The binder covers a surface of mixed character on a restriction system protein from Verrucomicrobiota that contains an Mrr-like N-terminal domain. Target loops present a phenylalanine, two leucines and a glutamate, while neighboring helices and strands add both acidic and basic side chains. The binder is a helical miniprotein of 93 residues.

Target sequence, possibly one domain of the protein: MTTLHIDSLVALGAAGDFGLPLDTLLADLRRGRHRSLAQPQCEKALRDLADRSLAAPYESELGVARWRITARGRSALAEEGVG

Starting binder: SEERLRKVRKYMEEFLDHISRYYERNGGFISSVKSEINEFERVVASLSEDDVLELIKVLLEVRRNEGKKLPREVFKALFKIAKERLKRLRAAQ

This is the structural model for those sequences.
């Protein structure tokens, strides 16, 4: 996993099962070490994580598209020594 | 409809629980939840007047019943956003 993948999983994990929409995740990552991150790059990172079953999209009660970490994503963070 | 309003209430209850816990975990600073407040603003911007009134109702219920769990600064920020949306909806009539 790249640092962008790890930082995305950390941000999603901090949001719990409610997760985050794309715009919120992007803002969180830009406040960290990804200040110049573009939305398409963030979207690609999320798709990469979903392809690995480490994060998943879902729709909340009002149909807001959100992302949340999976159990496998939490395990992957533990393997990286991120907790 | 009543089904729609139940969805609005469920979203709001989940969001308030989330933002309150996130605020406290990140040291109790309003700046630590800026992205969540921006999310709320985006959600509210797409809502009808009835939806916004229901959100305000839930916000007031949570504040009244569990004031310790909804930090005052978080309440003020969310309430301002909801009130501004309501004003804009009514001005568009």
């Amino acid at each position: 996993m790249t640092t962008l993948h790890i930082d995305s999983l950390v941000a999603l994990g901090a949001a719990g099962d409610f997760g985050l929409p794309l715009d919120t995740l992007l803002a969180d990552l830009r406040r960290g070490r990804h200040r110049s991150l573009a939305q398409p790059q963030c979207e690609k990172a999320l798709r990469d994580l979903a392809d690995r079953s480490l994060a998943a999209p879902y729709e909340s009660e009002l149909g807001v598209a959100r992302w949340r970490i999976t159990a496998r994503g939490r395990s992957a963070l533990a393997e990286e020594g991120v907790g | 409809s009543e089904e729609r309003l139940r969805k609005v209430r469920k979203y709001m209850e989940e969001f308030l629980d989330h933002i309150s816990r996130y605020y406290e975990r990140n040291g109790g600073f309003i700046s630590s939840v800026k992205s969540e407040i921006n999310e709320f603003e985006r959600v509210v911007a797409s809502l009808s007047e009835d939806d916004v009134l229901e959100l305000i109702k839930v916000l007031l219920e949570v504040r009244r019943n569990e004031g310790k769990k909804l930090p005052r600064e978080v309440f003020k920020a969310l309430f301002k956003i909801a009130k501004e949306r309501l004003k804009r909806l009514r001005a568009a009539q």

At the start, the binder's first helix lays Lys10 against target Glu61, Tyr11 against target Leu62, and Glu14, Phe15 and His18 against target Phe18. Its second helix pairs Glu39 with target Arg66 and Arg42 with target Asp23, and sets Val43 on target Leu62. All structures and effects on binding here are a prediction model's presumably reasonable guesses, not measurements. Each trial alters the baseline, the best design so far, and is judged against it.

The first trial combines F15L and Y22E in helix 1 with E39D in helix 2. Phe15 rests on target Phe18, Tyr22 grazes target Asp28, and Glu39 forms a salt bridge with target Arg66. Predicted affinity falls. The variant cannot be placed on the target with confidence, and the loss cannot be assigned to any one swap.

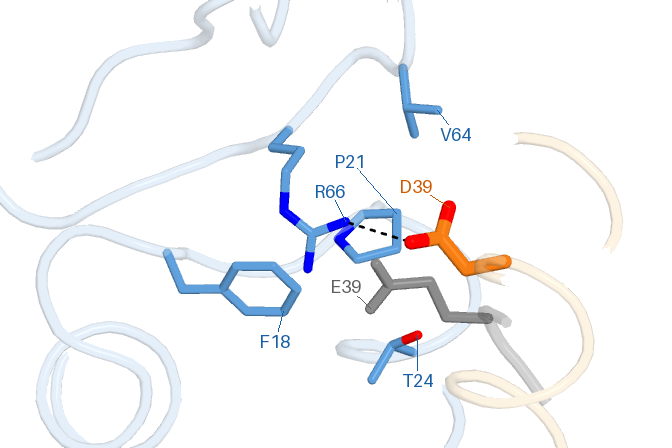
E39D beside target Pro21, Val64 and Arg66, with the old side chain gray, the new one orange and target residues blue. In every panel, a dashed line is a polar contact in that particular model; some don't hold up in repeat predictions, and the text doesn't count them.

Trial 2 makes K7Y, K10R and F15L, all in helix 1. Lys7 brushes target Glu61 and Leu62, Lys10 lies against that glutamate, and Phe15 meets target Phe18. This design is predicted to bind worse, and its position is uncertain. F15L is common to both trials so far, which makes it a suspect, but neither isolates it.

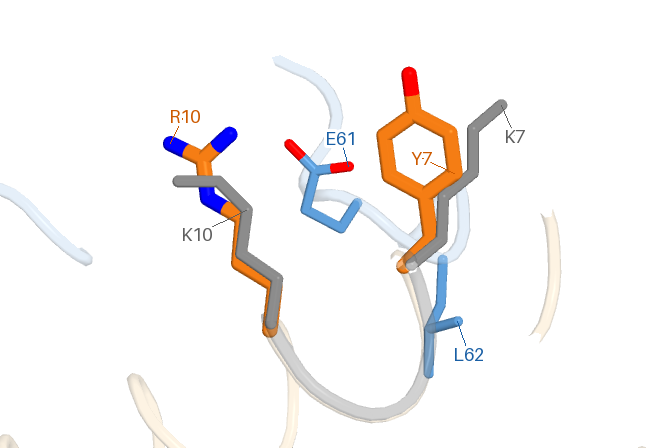
K7Y and K10R near target Glu61 and Leu62, with the variant laid onto the baseline's pose.

In trial 3, L47H replaces a binder loop leucine that has no lasting contact with the target. The swap is predicted to diminish binding, and no reliable complex emerges. The contacts do not explain this; the leucine may support the binder's own fold.

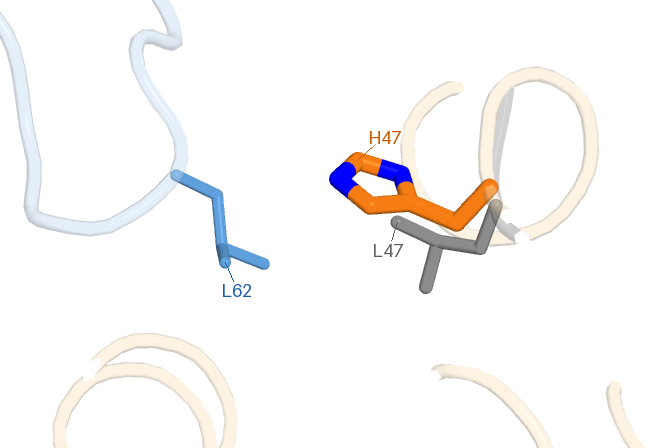
L47H, shown with target Leu62.

Trial 4 makes K7H, where the binder's lysine only just reaches target Glu61 and Leu62. The variant is predicted to bind more weakly and has no dependable placement. Histidine is shorter than lysine and mostly uncharged, so it may offer the glutamate less attraction.

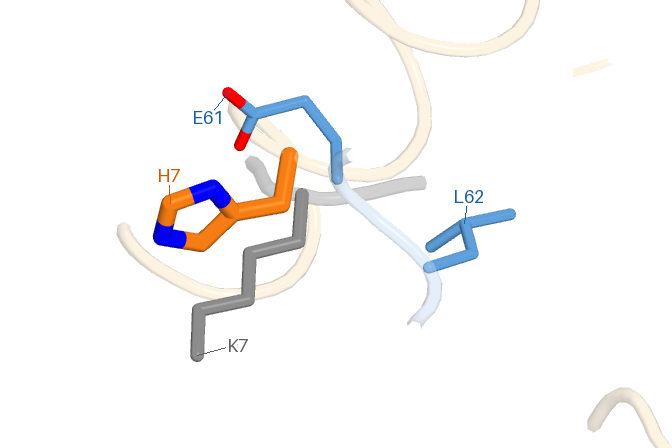
K7H near target Glu61 and Leu62.

Trial 5 changes the same lysine, with its glancing contacts, through K7R. Predicted affinity rises, and the variant becomes the baseline. Arg7 forms a salt bridge with target Glu61, probably helped by its long reach and broad charged end. Elsewhere, binder Tyr22 gains a hydrogen bond to target Arg31, and binder Val43 meets target Val64.

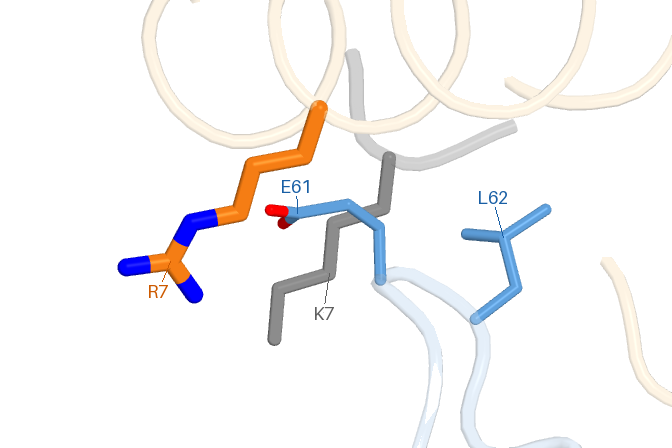
K7R near target Glu61 and Leu62.

R25I, in trial 6, replaces a helix 1 arginine that leans on target Ala14. The design is predicted to bind far worse. Ile25 hardly reaches the alanine, and the hydrogen bond from binder Tyr22 to target Arg31 disappears. A short, branched side chain seems unable to span this gap.

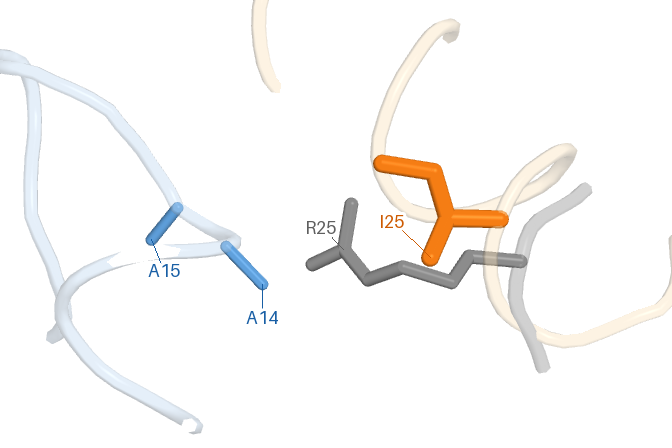
R25I beside target Ala14 and Ala15.

Trial 7 makes Y22V. The binder's tyrosine now lies across target Leu20 and Thr24 and hydrogen-bonds to target Arg31. Predicted affinity falls. Val22 keeps no regular contact, presumably because it is too short. Binder Arg25, Ser35 and Glu36 also lose contacts, although binder Val8 finds target Leu62.

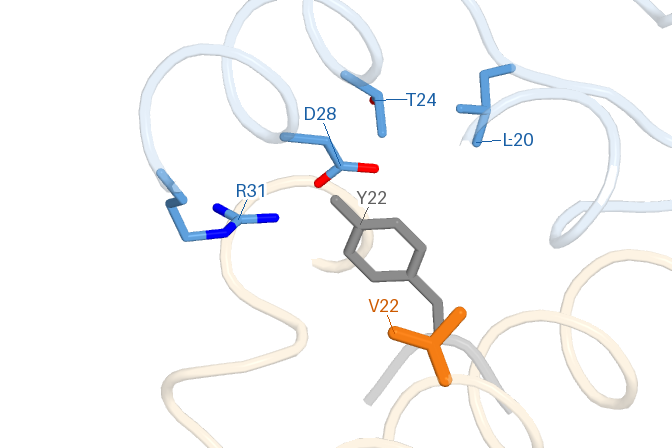
Y22V among target Leu20, Thr24, Asp28 and Arg31.

In trial 8, R42A removes the helix 2 arginine paired with target Asp23. The swap is predicted to diminish binding greatly. Alanine makes no persistent contact, and binder Val43 leaves target Val64, while binder Arg7 gains a hydrogen bond to the backbone of target Glu61. The missing salt bridge is the likeliest cause of the loss.

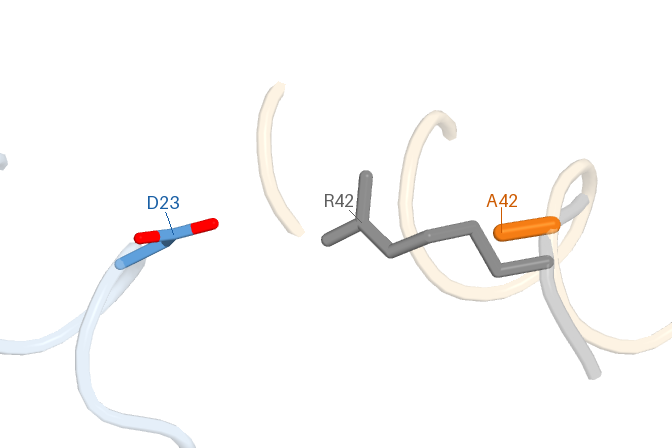
R42A opposite target Asp23.

Trial 9 alters the neighboring binder residue with V43H. The valine sits against target Leu62 and Val64. The variant is predicted to bind far more weakly, and its docking is unresolved. A larger, polar ring probably fits poorly against these two hydrocarbon side chains.

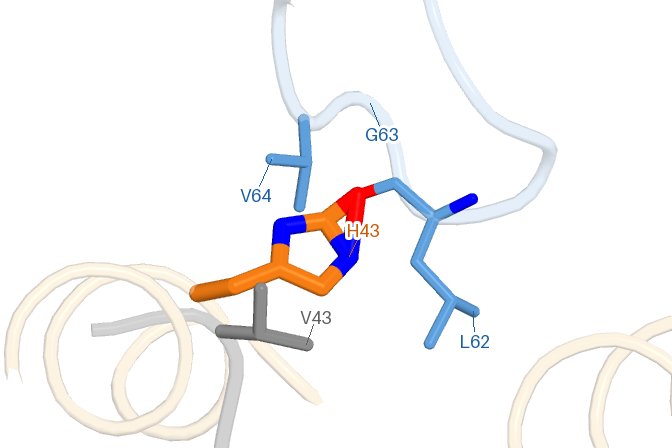
V43H beside target Leu62, Gly63 and Val64.

Trial 10 combines R7K with F29N in a loop and D51E in helix 3. Of the old residues, only Arg7 engages the target, through its salt bridge with Glu61. The design is predicted to bind worse. Lys7 merely skims target Glu61 and Leu62, the other two new residues stay out of contact, and several contacts elsewhere shift. The lost bridge fits the lesson of trial 5, though the accompanying swaps may contribute.

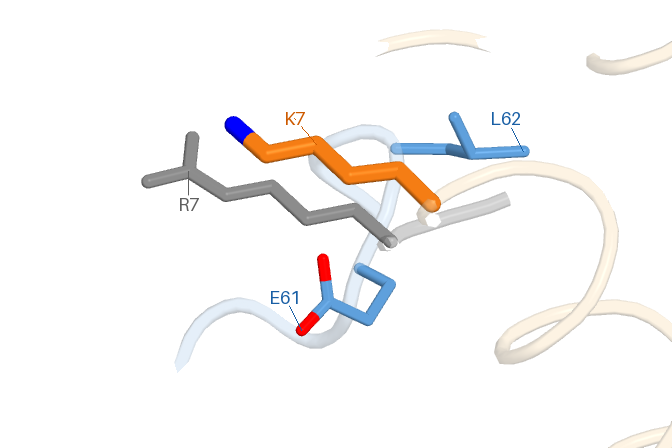
R7K near target Glu61 and Leu62.

K10H, in trial 11, exchanges the helix 1 lysine that lies along target Glu61. Predicted affinity falls. His10 still touches the glutamate, but binder Val43 loses target Val64. Contact alone may be worth less here than contact backed by a positive charge.

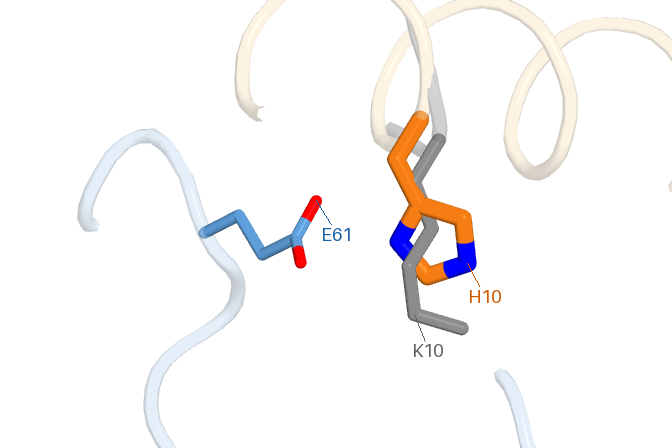
K10H against target Glu61.

Trial 12 makes Y11R, E14D and E39D. In this baseline Tyr11 covers target Phe18 and Leu62, Glu14 touches the same phenylalanine, and Glu39 rests on target Pro21, close to the like charge of target Asp23. The variant is predicted to bind far worse and yields no trustworthy arrangement. Losing an aromatic ring and shortening two acids could each matter, but their effects cannot be separated.

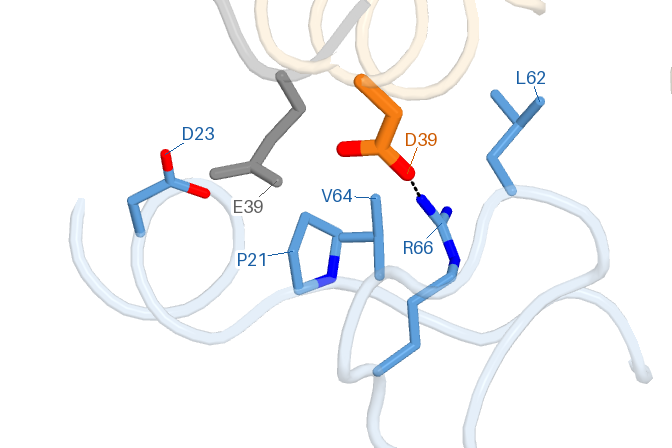
E39D with target Pro21, Asp23, Val64 and Arg66.

In trial 13, F15I replaces the binder ring that meets target Phe18. Predicted affinity falls sharply. Ile15 still contacts that residue and binder His18 gains packing on target Ala15, but binder Tyr22 loses target Thr24 and Arg31, and binder Ser35 loses target Asp23. A flat ring may seat the helix in a way that a branched side chain cannot, even though both are hydrophobic.

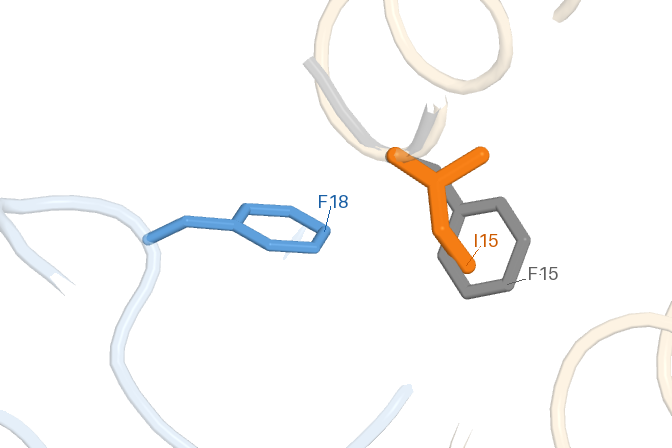
F15I against target Phe18.

Trial 14 makes Y22R, replacing the tyrosine that touches target Leu20 and Thr24 and hydrogen-bonds to target Arg31. The design is predicted to bind far more tightly and becomes the baseline, carrying K7R with it. Arg22 forms a salt bridge with target Asp28, which apparently outweighs the nearby positive charge of target Arg31. Unlike valine or tyrosine, arginine offers both reach and a complementary charge. Binder Tyr11 also gains target Glu61, while binder Ser35 and Glu36 give up contacts with target Asp23 and Thr24.

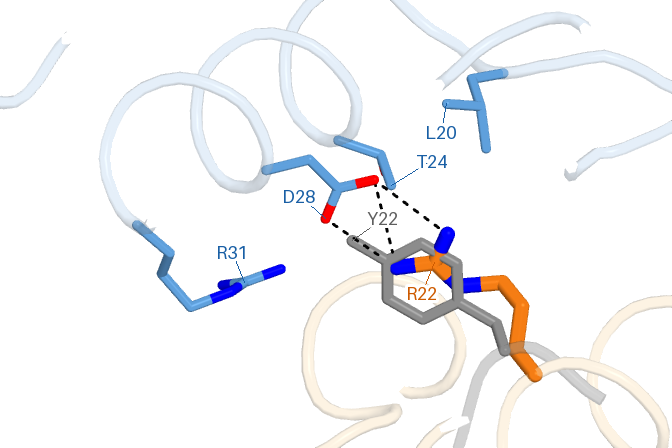
Y22R among target Leu20, Thr24, Asp28 and Arg31.

Y11F, in trial 15, takes the hydroxyl from a helix 1 tyrosine that spans target Phe18, Glu61 and Leu62. The swap is predicted to diminish binding. Phe11 keeps both hydrophobic partners but loses the glutamate, suggesting that the hydroxyl usefully extends the ring toward this polar neighbor.

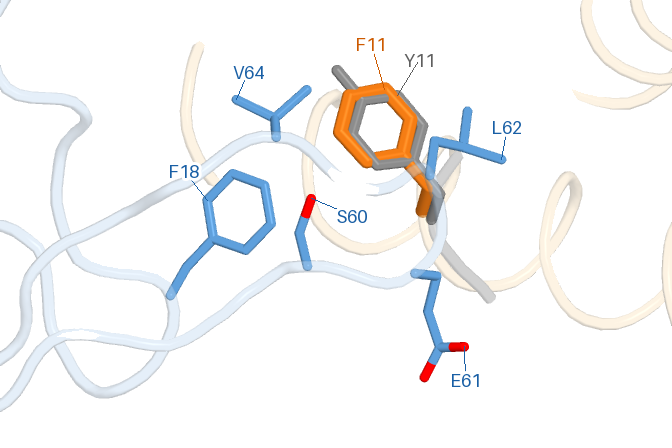
Y11F beside target Phe18, Glu61 and Leu62.

Trial 16 makes E39D alone. Binder Glu39 now lies on target Val64 and pairs with target Arg66. The variant is predicted to bind far worse. Asp39 retains the salt bridge but loses the valine; binder Tyr11 also leaves target Glu61, while binder His18 gains target Ala15. With the charge unchanged, glutamate's extra methylene probably matters because it allows packing and pairing at once.

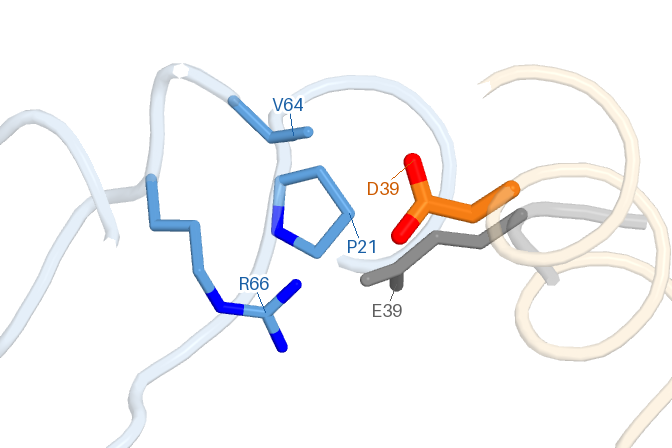
E39D with target Pro21, Val64 and Arg66.

Trial 17 joins E14R, E39R and V43T. Glu14 touches target Phe18, Glu39 engages target Val64 and Arg66, and Val43 rests on target Leu62. Predicted affinity falls steeply, even though Arg14 forms a salt bridge with target Glu61 and Arg39 one with target Asp23. The pairing with target Arg66 is gone, Thr43 only grazes its hydrophobic neighbors, and binder Arg7 and Tyr11 lose packing on target Glu61. The new bridges may displace better interactions, but no single swap can be blamed.

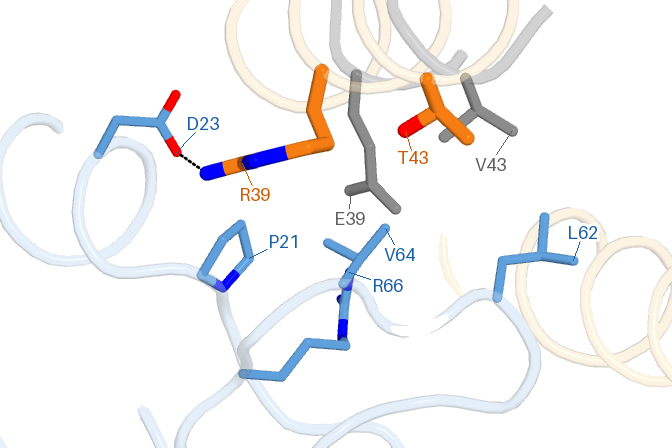
E39R and V43T with target Asp23, Leu62, Val64 and Arg66.

In trial 18, F15E puts an acid where the binder's phenylalanine meets target Phe18. The design is predicted to bind far more weakly, with no credible bound position. Burying a carboxylate against a nonpolar ring probably costs it its water without providing a partner.

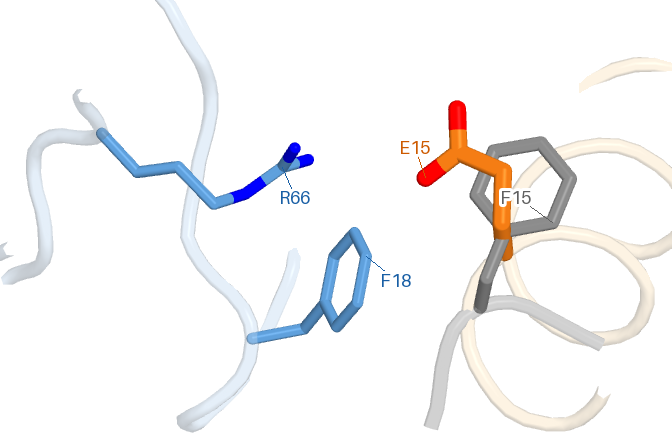
F15E with target Phe18 and Arg66.

Trial 19 combines E24A and N26L in helix 1 with S35N in helix 2. Binder Glu24 and Asn26 have no sustained target contact, while Ser35 touches target Thr24. Together the swaps are predicted to boost binding, and all are kept. Asn35 hydrogen-bonds to the backbone of target Asp23, Leu26 brushes target Arg31, and Ala24 remains out of contact. The new hydrogen bond is a plausible reason, although the trial does not isolate it.

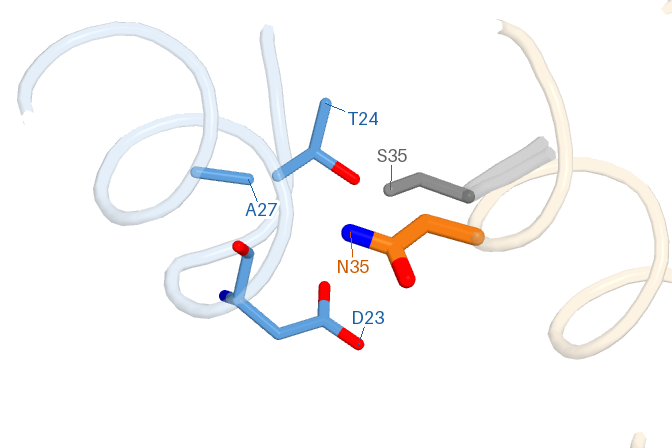
S35N beside target Asp23, Thr24 and Ala27.

This design is the best overall. It carries K7R, Y22R, E24A, N26L and S35N, has a confidently modelled interface, and is predicted to bind far better than the starting binder.

Final binder: SEERLRRVRKYMEEFLDHISRRYARLGGFISSVKNEINEFERVVASLSEDDVLELIKVLLEVRRNEGKKLPREVFKALFKIAKERLKRLRAAQ

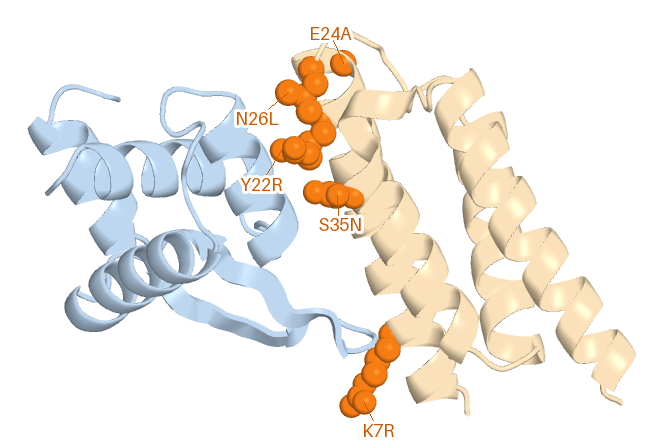
The final complex, with the target pale blue, the binder pale orange and side chains that differ from the start as orange spheres.

The predictions favor a binder that covers the target's hydrophobic loop residues with well-matched shapes. Binder position 15 prefers phenylalanine against target Phe18, position 11 a tyrosine spanning target Phe18, Glu61 and Leu62, and position 43 a compact nonpolar side chain on target Leu62. Around these, they favor long side chains of complementary charge: Arg7 and Lys10 at target Glu61, Arg22 at target Asp28, and Glu39 reaching across target Val64 to Arg66. The exact pairings can shift, since in the final model Lys10 holds the salt bridge to target Glu61 while Arg7 lies against it. Binder Arg25 and Arg42 also appear worth keeping, although neither is a steady contact in that model, and Asn35 is favored as part of a group of swaps.

The predictions argue against shortening side chains at binder positions 22, 25, 39 or 42, against histidine at 7, 10, 43 or 47, and against giving up the ring at 15. They also discourage treating similar residues as interchangeable: on this surface, removing just the hydroxyl of binder Tyr11 or one methylene of binder Glu39 lowers predicted affinity.